# Fitting a nanobody to a TfoX domain

How can a binder cover exposed methionines and aromatic rings while accommodating the charged side chains and backbone groups around them? Burying nonpolar surface is favorable, but burying a polar group without a partner is costly. This is the problem posed by our target, an archaeal TfoX N-terminal domain-containing protein.

Target sequence: MEWKKALAELVELLAQRMKKVDCQFREMFGYPAYFINGNMFTGVHAEDIFLRLSTSDIQKIMKTHSQVTPFEPMPGRAMSGYVVIPKTVHMNDKAFAEWLGRSIEYVSSLPPKQKKR

Starting nanobody, 125 residues: QVQLQESGGGLVQAGGSLRLSCAASGRTPGIRSTGWFRKAPGKEREFVAAIFLPYGFIYYADSVKGRFAFSRDNAKNTVYLQMNSLKPEDTAVYYCVAEVSDGNRRRYRDSRKYWGQGTQVTVSS

Numbering runs sequentially along each chain rather than following an antibody scheme. All structures and outcomes here come from computation, not from experimental measurement. Each round mutates the binder and compares it with the parent sequence, the best design so far.

## CDR2 and CDR3 side chains

What follows from leucine in place of Gly56 together with asparagine in place of Phe57? The glycine has no steady contact, while the phenylalanine rests on target Met1, Pro73 and Met74.

The pair comes out behind in the prediction, with no reliable pose. Losing the ring plausibly uncovers nonpolar surface, but the two mutations cannot be separated.

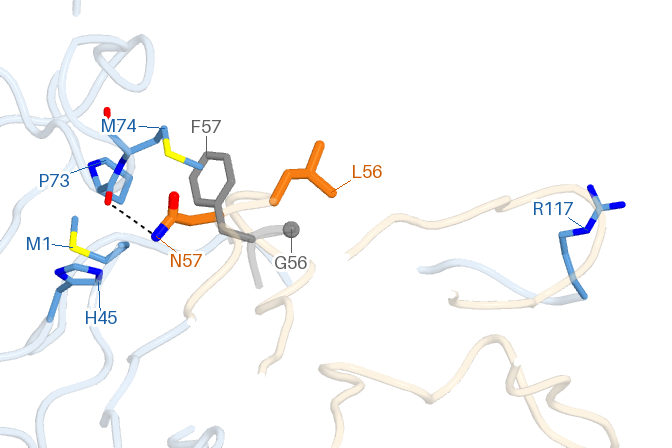
Leucine at 56 and asparagine at 57 near target Met1, Pro73 and Met74, with old side chains gray, new ones orange and target residues blue. Dashes in these pictures mark polar contacts in a single prediction; the discussion ignores those that don't recur across predictions.

Does it matter if CDR3 has glycine in place of Ser101 and lysine in place of Tyr108? The original residues only graze target Arg26 and Phe25, respectively.

The prediction is about level, so the parent sequence stays. Both contacts remain faint, suggesting that neither side chain contributes much here.

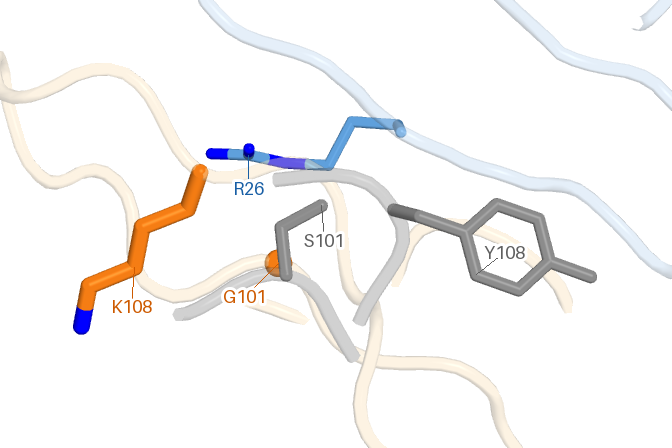
Glycine at 101 and lysine at 108, with target Arg26.

What about aspartate in place of Gly56, that same noncontacting CDR2 residue, on its own?

This variant falls behind in the prediction and cannot be placed with confidence. Contacts do not explain why. Glycine may permit a backbone turn that suits neither aspartate nor leucine.

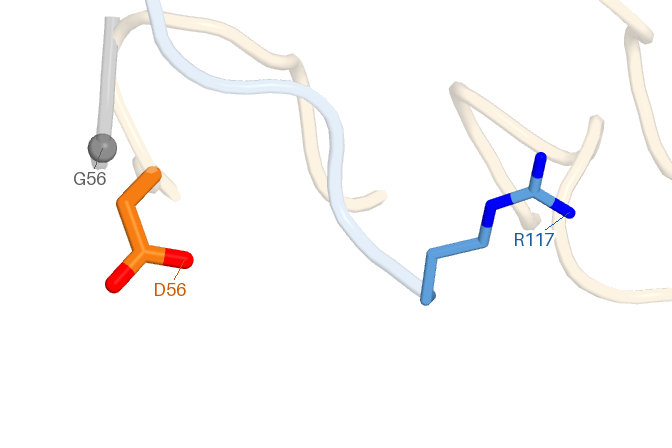
Aspartate at 56, with target Arg117.

How does histidine in place of Tyr55 fare? This CDR2 tyrosine nestles among target Met28, Met40, His45, Phe50 and Met79.

Histidine comes out behind, and its modelled pose is uncertain. A smaller, more polar ring probably fills this largely hydrophobic pocket less well.

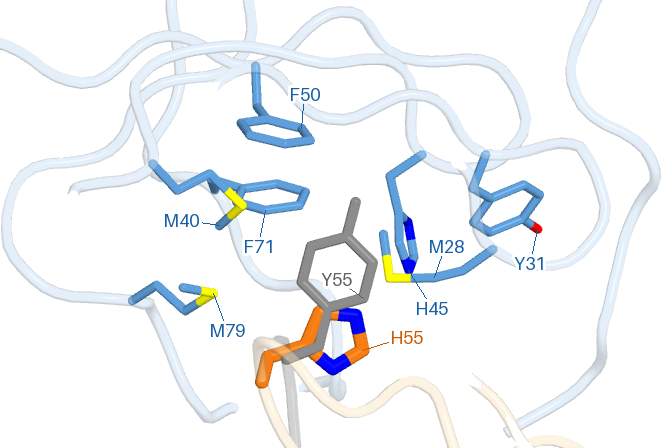
Histidine at 55, with target Met28, Met40, His45, Phe50 and Met79.

## The Phe29 patch and its surroundings

What does asparagine in place of Ser33 do, where CDR1 lies against target Met28 and Phe29?

It draws level in the prediction and is not kept. Asparagine touches the same two residues, and binder Arg32 gains contact with target Lys115. A slightly larger polar side chain apparently fits without adding much.

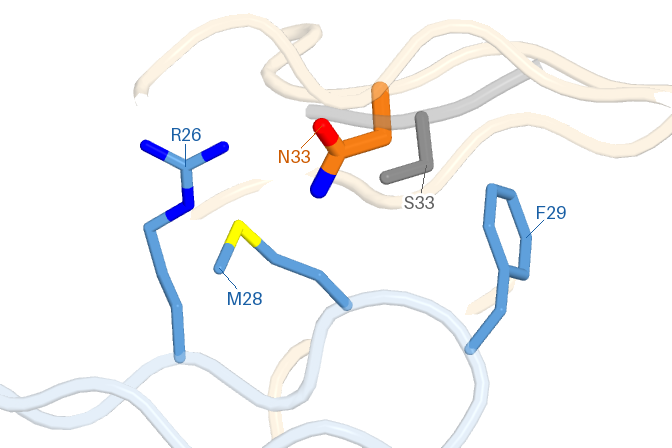
Asparagine at 33, with target Arg26, Met28 and Phe29.

What is the effect of serine in place of Asp110, a CDR3 residue that brushes target Phe25?

Again the prediction hardly moves, and the parent sequence stands. Serine is equally peripheral, though binder Arg109 now meets target Ala15. The negative charge seems dispensable.

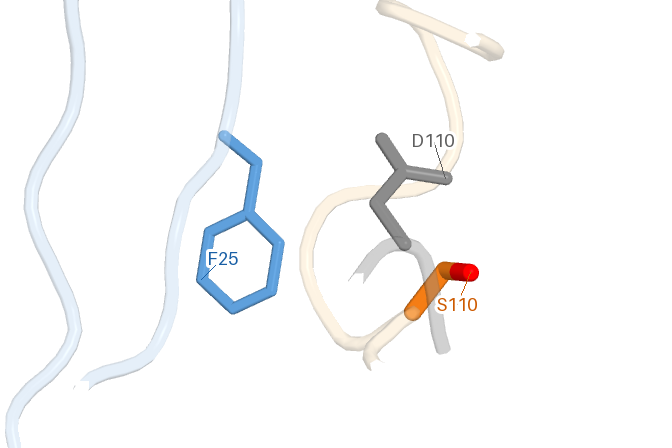
Serine at 110, with target Phe25.

## The CDR2 aromatic rings

What happens with histidine in place of Tyr59? The tyrosine lies against target Met1, Trp3 and His45, and hydrogen-bonds to that histidine.

The mutation comes out behind in the prediction, leaving no dependable pose. Histidine can form hydrogen bonds, but it probably lacks the reach and nonpolar area to do both of tyrosine's jobs.

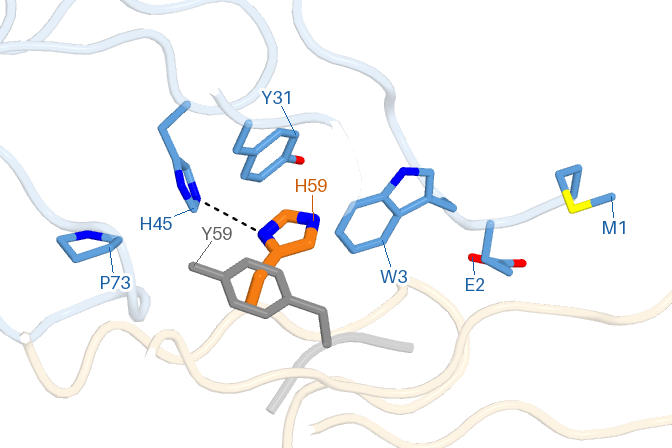
Histidine at 59, with target Met1, Trp3 and His45.

And serine in place of Phe52, whose ring contacts target Trp3, Met28, Phe29 and Tyr31?

Serine also ends up behind, with no convincing modelled complex. Its small polar side chain would likely leave a gap among three rings and a methionine.

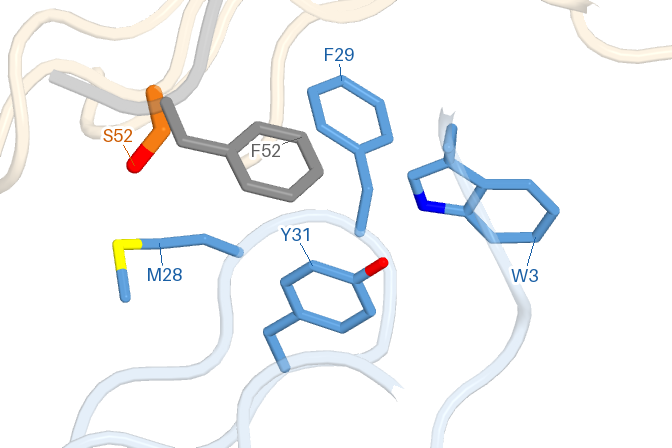
Serine at 52, with target Trp3, Met28, Phe29 and Tyr31.

## CDR1 and CDR3

What results from isoleucine in place of Thr34 along with threonine in place of Arg105? In CDR1, Thr34 skims target Phe29, and in CDR3, Arg105 has no lasting contact.

This pair comes out ahead in the prediction and becomes the parent sequence. The pose shifts, although Ile34 still only skims Phe29. Thr105 sits against target Met18, Cys23 and Tyr34, hydrogen-bonds to the backbone of target Val21 and Cys23, and makes a backbone-to-backbone bond with Cys23. Binder Gly103 gains a similar bond with target Phe25, while binder Ser101 contacts target Glu27 and bonds to its backbone.

A short side chain bearing both methyl and hydroxyl groups plausibly lets CDR3 settle along the target strand. Neither mutation is tested alone, however, so the credit belongs to the pair.

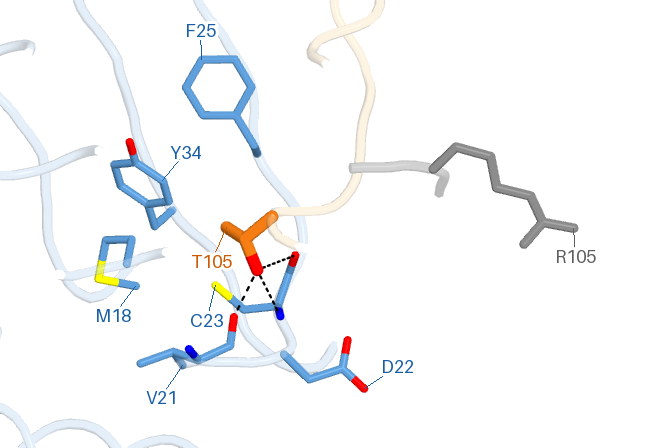
Threonine at 105, with target Met18, Val21, Cys23 and Tyr34.

How does tyrosine in place of Lys113 compare, given that this CDR3 lysine leans on target Phe29?

Tyrosine comes out far behind in the prediction, without a trustworthy pose. Lysine's flexible chain may fit beside the target ring where a broad, rigid side chain cannot.

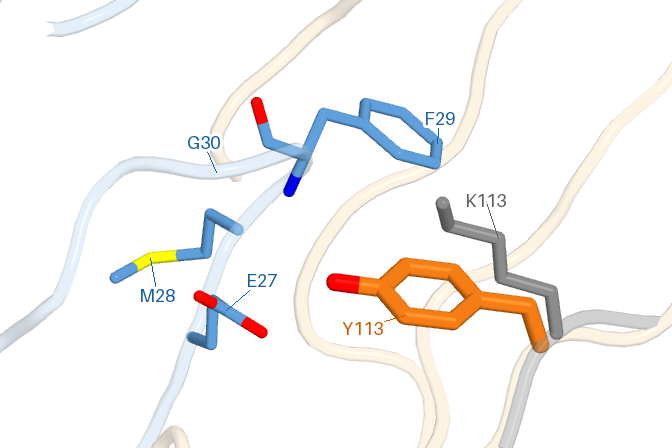
Tyrosine at 113, overlaid on the parent's pose, with target Glu27, Met28 and Phe29.

What changes with isoleucine in place of Ser33, which still lies on target Met28 and Phe29?

The prediction is roughly a tie, and serine stays. The binder nevertheless adopts a different pose, with Ile33 against target Met1, Trp3 and Met74. The branched side chain may favor another nonpolar patch, for no net gain.

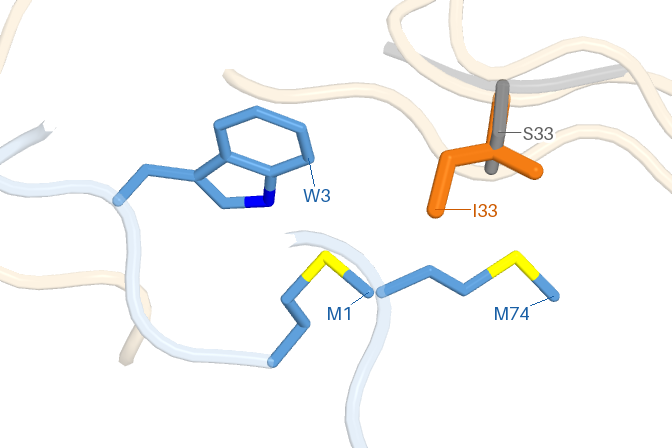
Isoleucine at 33, with target Met1, Trp3 and Met74.

## CDR1 and CDR2

What comes of tyrosine in place of Pro29 combined with glutamine in place of Phe52? The CDR1 proline has no consistent contact, whereas Phe52 sits among target Trp3, Met28, Phe29 and Tyr31.

The combination lands far behind in the prediction and has no clear pose. A polar residue at 52 is the likely problem, as with serine, but the tyrosine's share is unknown.

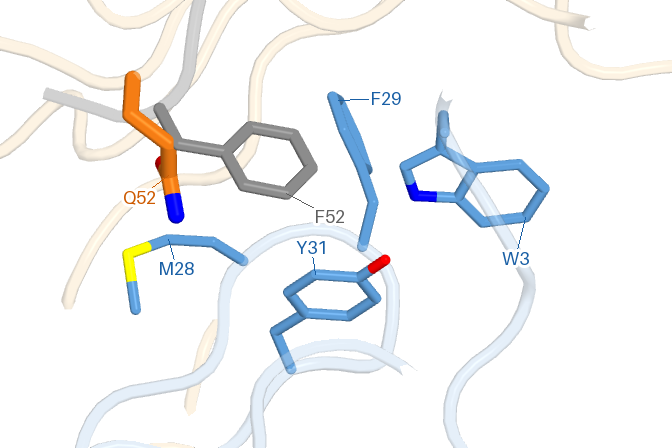
Glutamine at 52, overlaid on the parent's pose, with target Trp3, Met28, Phe29 and Tyr31.

How does leucine in place of Tyr59 perform against target Met1, Trp3 and His45, the tyrosine's partners?

Leucine finishes far behind, and its modelled placement is unreliable. It is nonpolar but cannot hydrogen-bond to His45. Together with the histidine result, this suggests that the site favors both a large ring and a far-reaching hydroxyl.

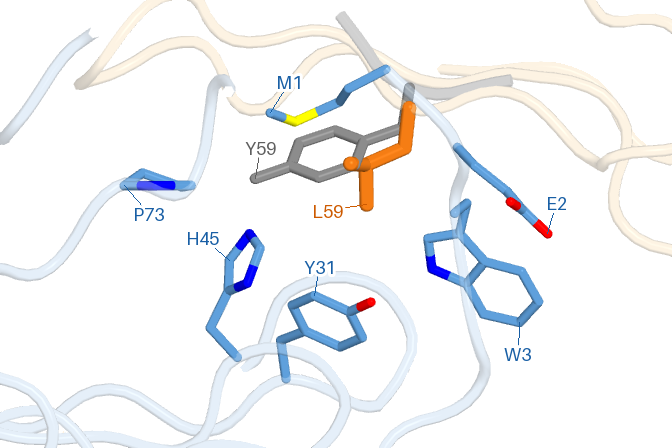
Leucine at 59, overlaid on the parent's pose, with target Met1, Trp3 and His45.

What about valine in place of Tyr55, which now touches target Met28, Tyr31, Met40, His45 and Phe50?

The prediction puts valine far behind, with no credible pose. Valine and histidine differ in polarity, yet both are smaller than tyrosine, so filling the pocket probably matters.

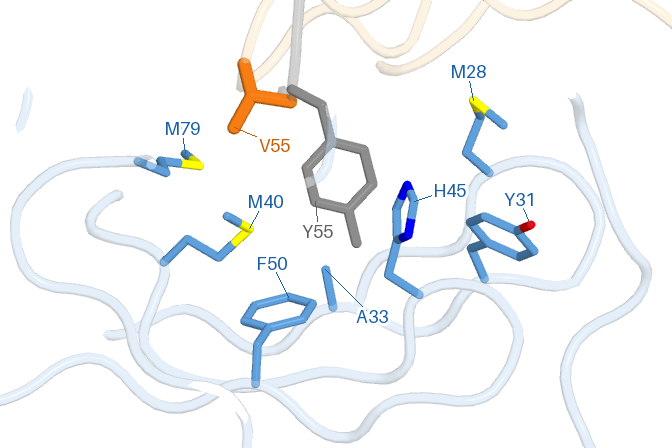
Valine at 55, with target Met28, Tyr31, Met40, His45 and Phe50.

What does tyrosine in place of Ser33 do at the contact with target Met28 and Phe29?

It comes out behind in the prediction. The pose changes, and Tyr33 contacts only target Met74. The original site seems to accommodate serine or asparagine, while bulkier isoleucine and tyrosine move the binder, tyrosine at a cost.

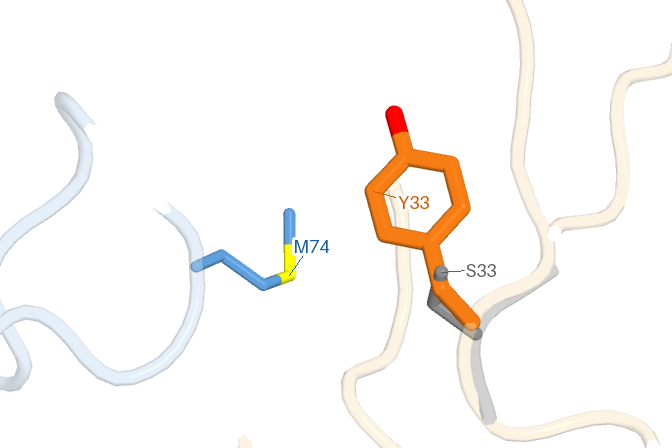
Tyrosine at 33, with target Met74.

What is the result of phenylalanine in place of Pro29, the CDR1 residue with no regular target partner?

This mutation comes out far ahead in the prediction and is carried forward. The new ring only grazes target Arg117, but the backbone of binder Thr28 now hydrogen-bonds to that arginine, and binder Leu53 rests against it. Direct contact hardly explains so large a gain. Removing proline's backbone constraint may let CDR1 rearrange, an effect that the loss of binder Phe52 could have masked when tyrosine was tried here.

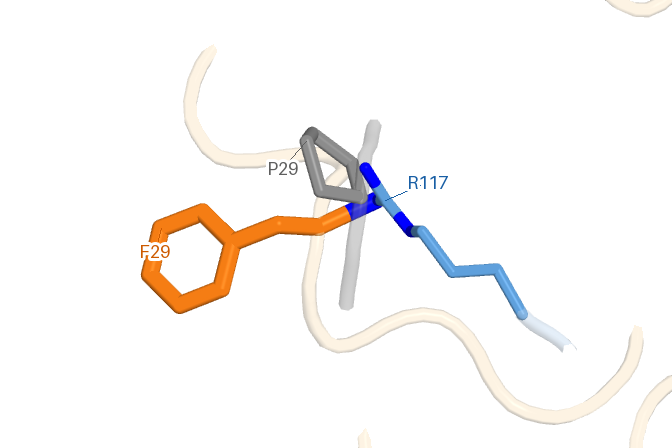
Phenylalanine at binder position 29, with target Arg117.

## What this target asks of a binder

The best design overall has phenylalanine in place of Pro29, isoleucine in place of Thr34 and threonine in place of Arg105. It comes out far ahead of the starting nanobody in the prediction, with a confidently modelled interface.

Final sequence: QVQLQESGGGLVQAGGSLRLSCAASGRTFGIRSIGWFRKAPGKEREFVAAIFLPYGFIYYADSVKGRFAFSRDNAKNTVYLQMNSLKPEDTAVYYCVAEVSDGNTRRYRDSRKYWGQGTQVTVSS

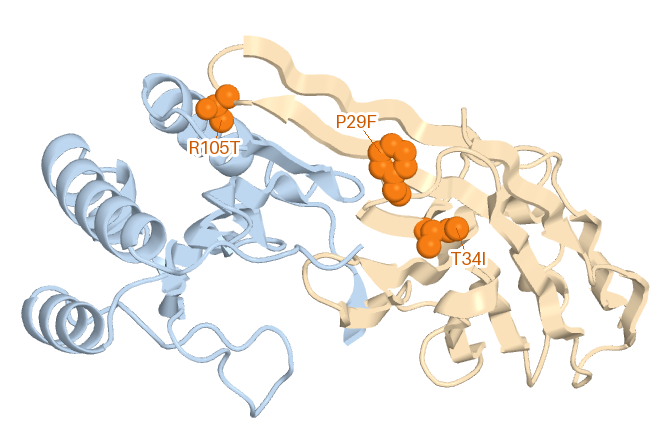
The whole final complex, with the target pale blue, the binder pale orange and the side chains that differ from the start as orange spheres.

The predictions favor large aromatic side chains in CDR2. Binder Phe52 meets the cluster around target Trp3 and Phe29, Tyr55 fills the pocket lined by target Met28, Met40 and Phe50, and Tyr59 combines packing with a hydrogen bond to target His45. Binder Phe57 covers target Met1, Pro73 and Met74, although its contribution is never isolated.

Around this core, they favor binder Thr105, tested together with Ile34, with CDR3 hydrogen-bonded along the target backbone from Val21 to Phe29. They also favor phenylalanine at binder position 29, with neighboring residues engaging target Arg117. Binder positions 101, 108 and 110 tolerate the mutations tried.

The predictions argue against shrinking the CDR2 rings, replacing binder Gly56, or putting tyrosine at binder positions 33 and 113, where a small polar residue and a flexible lysine, respectively, already fit against target Phe29.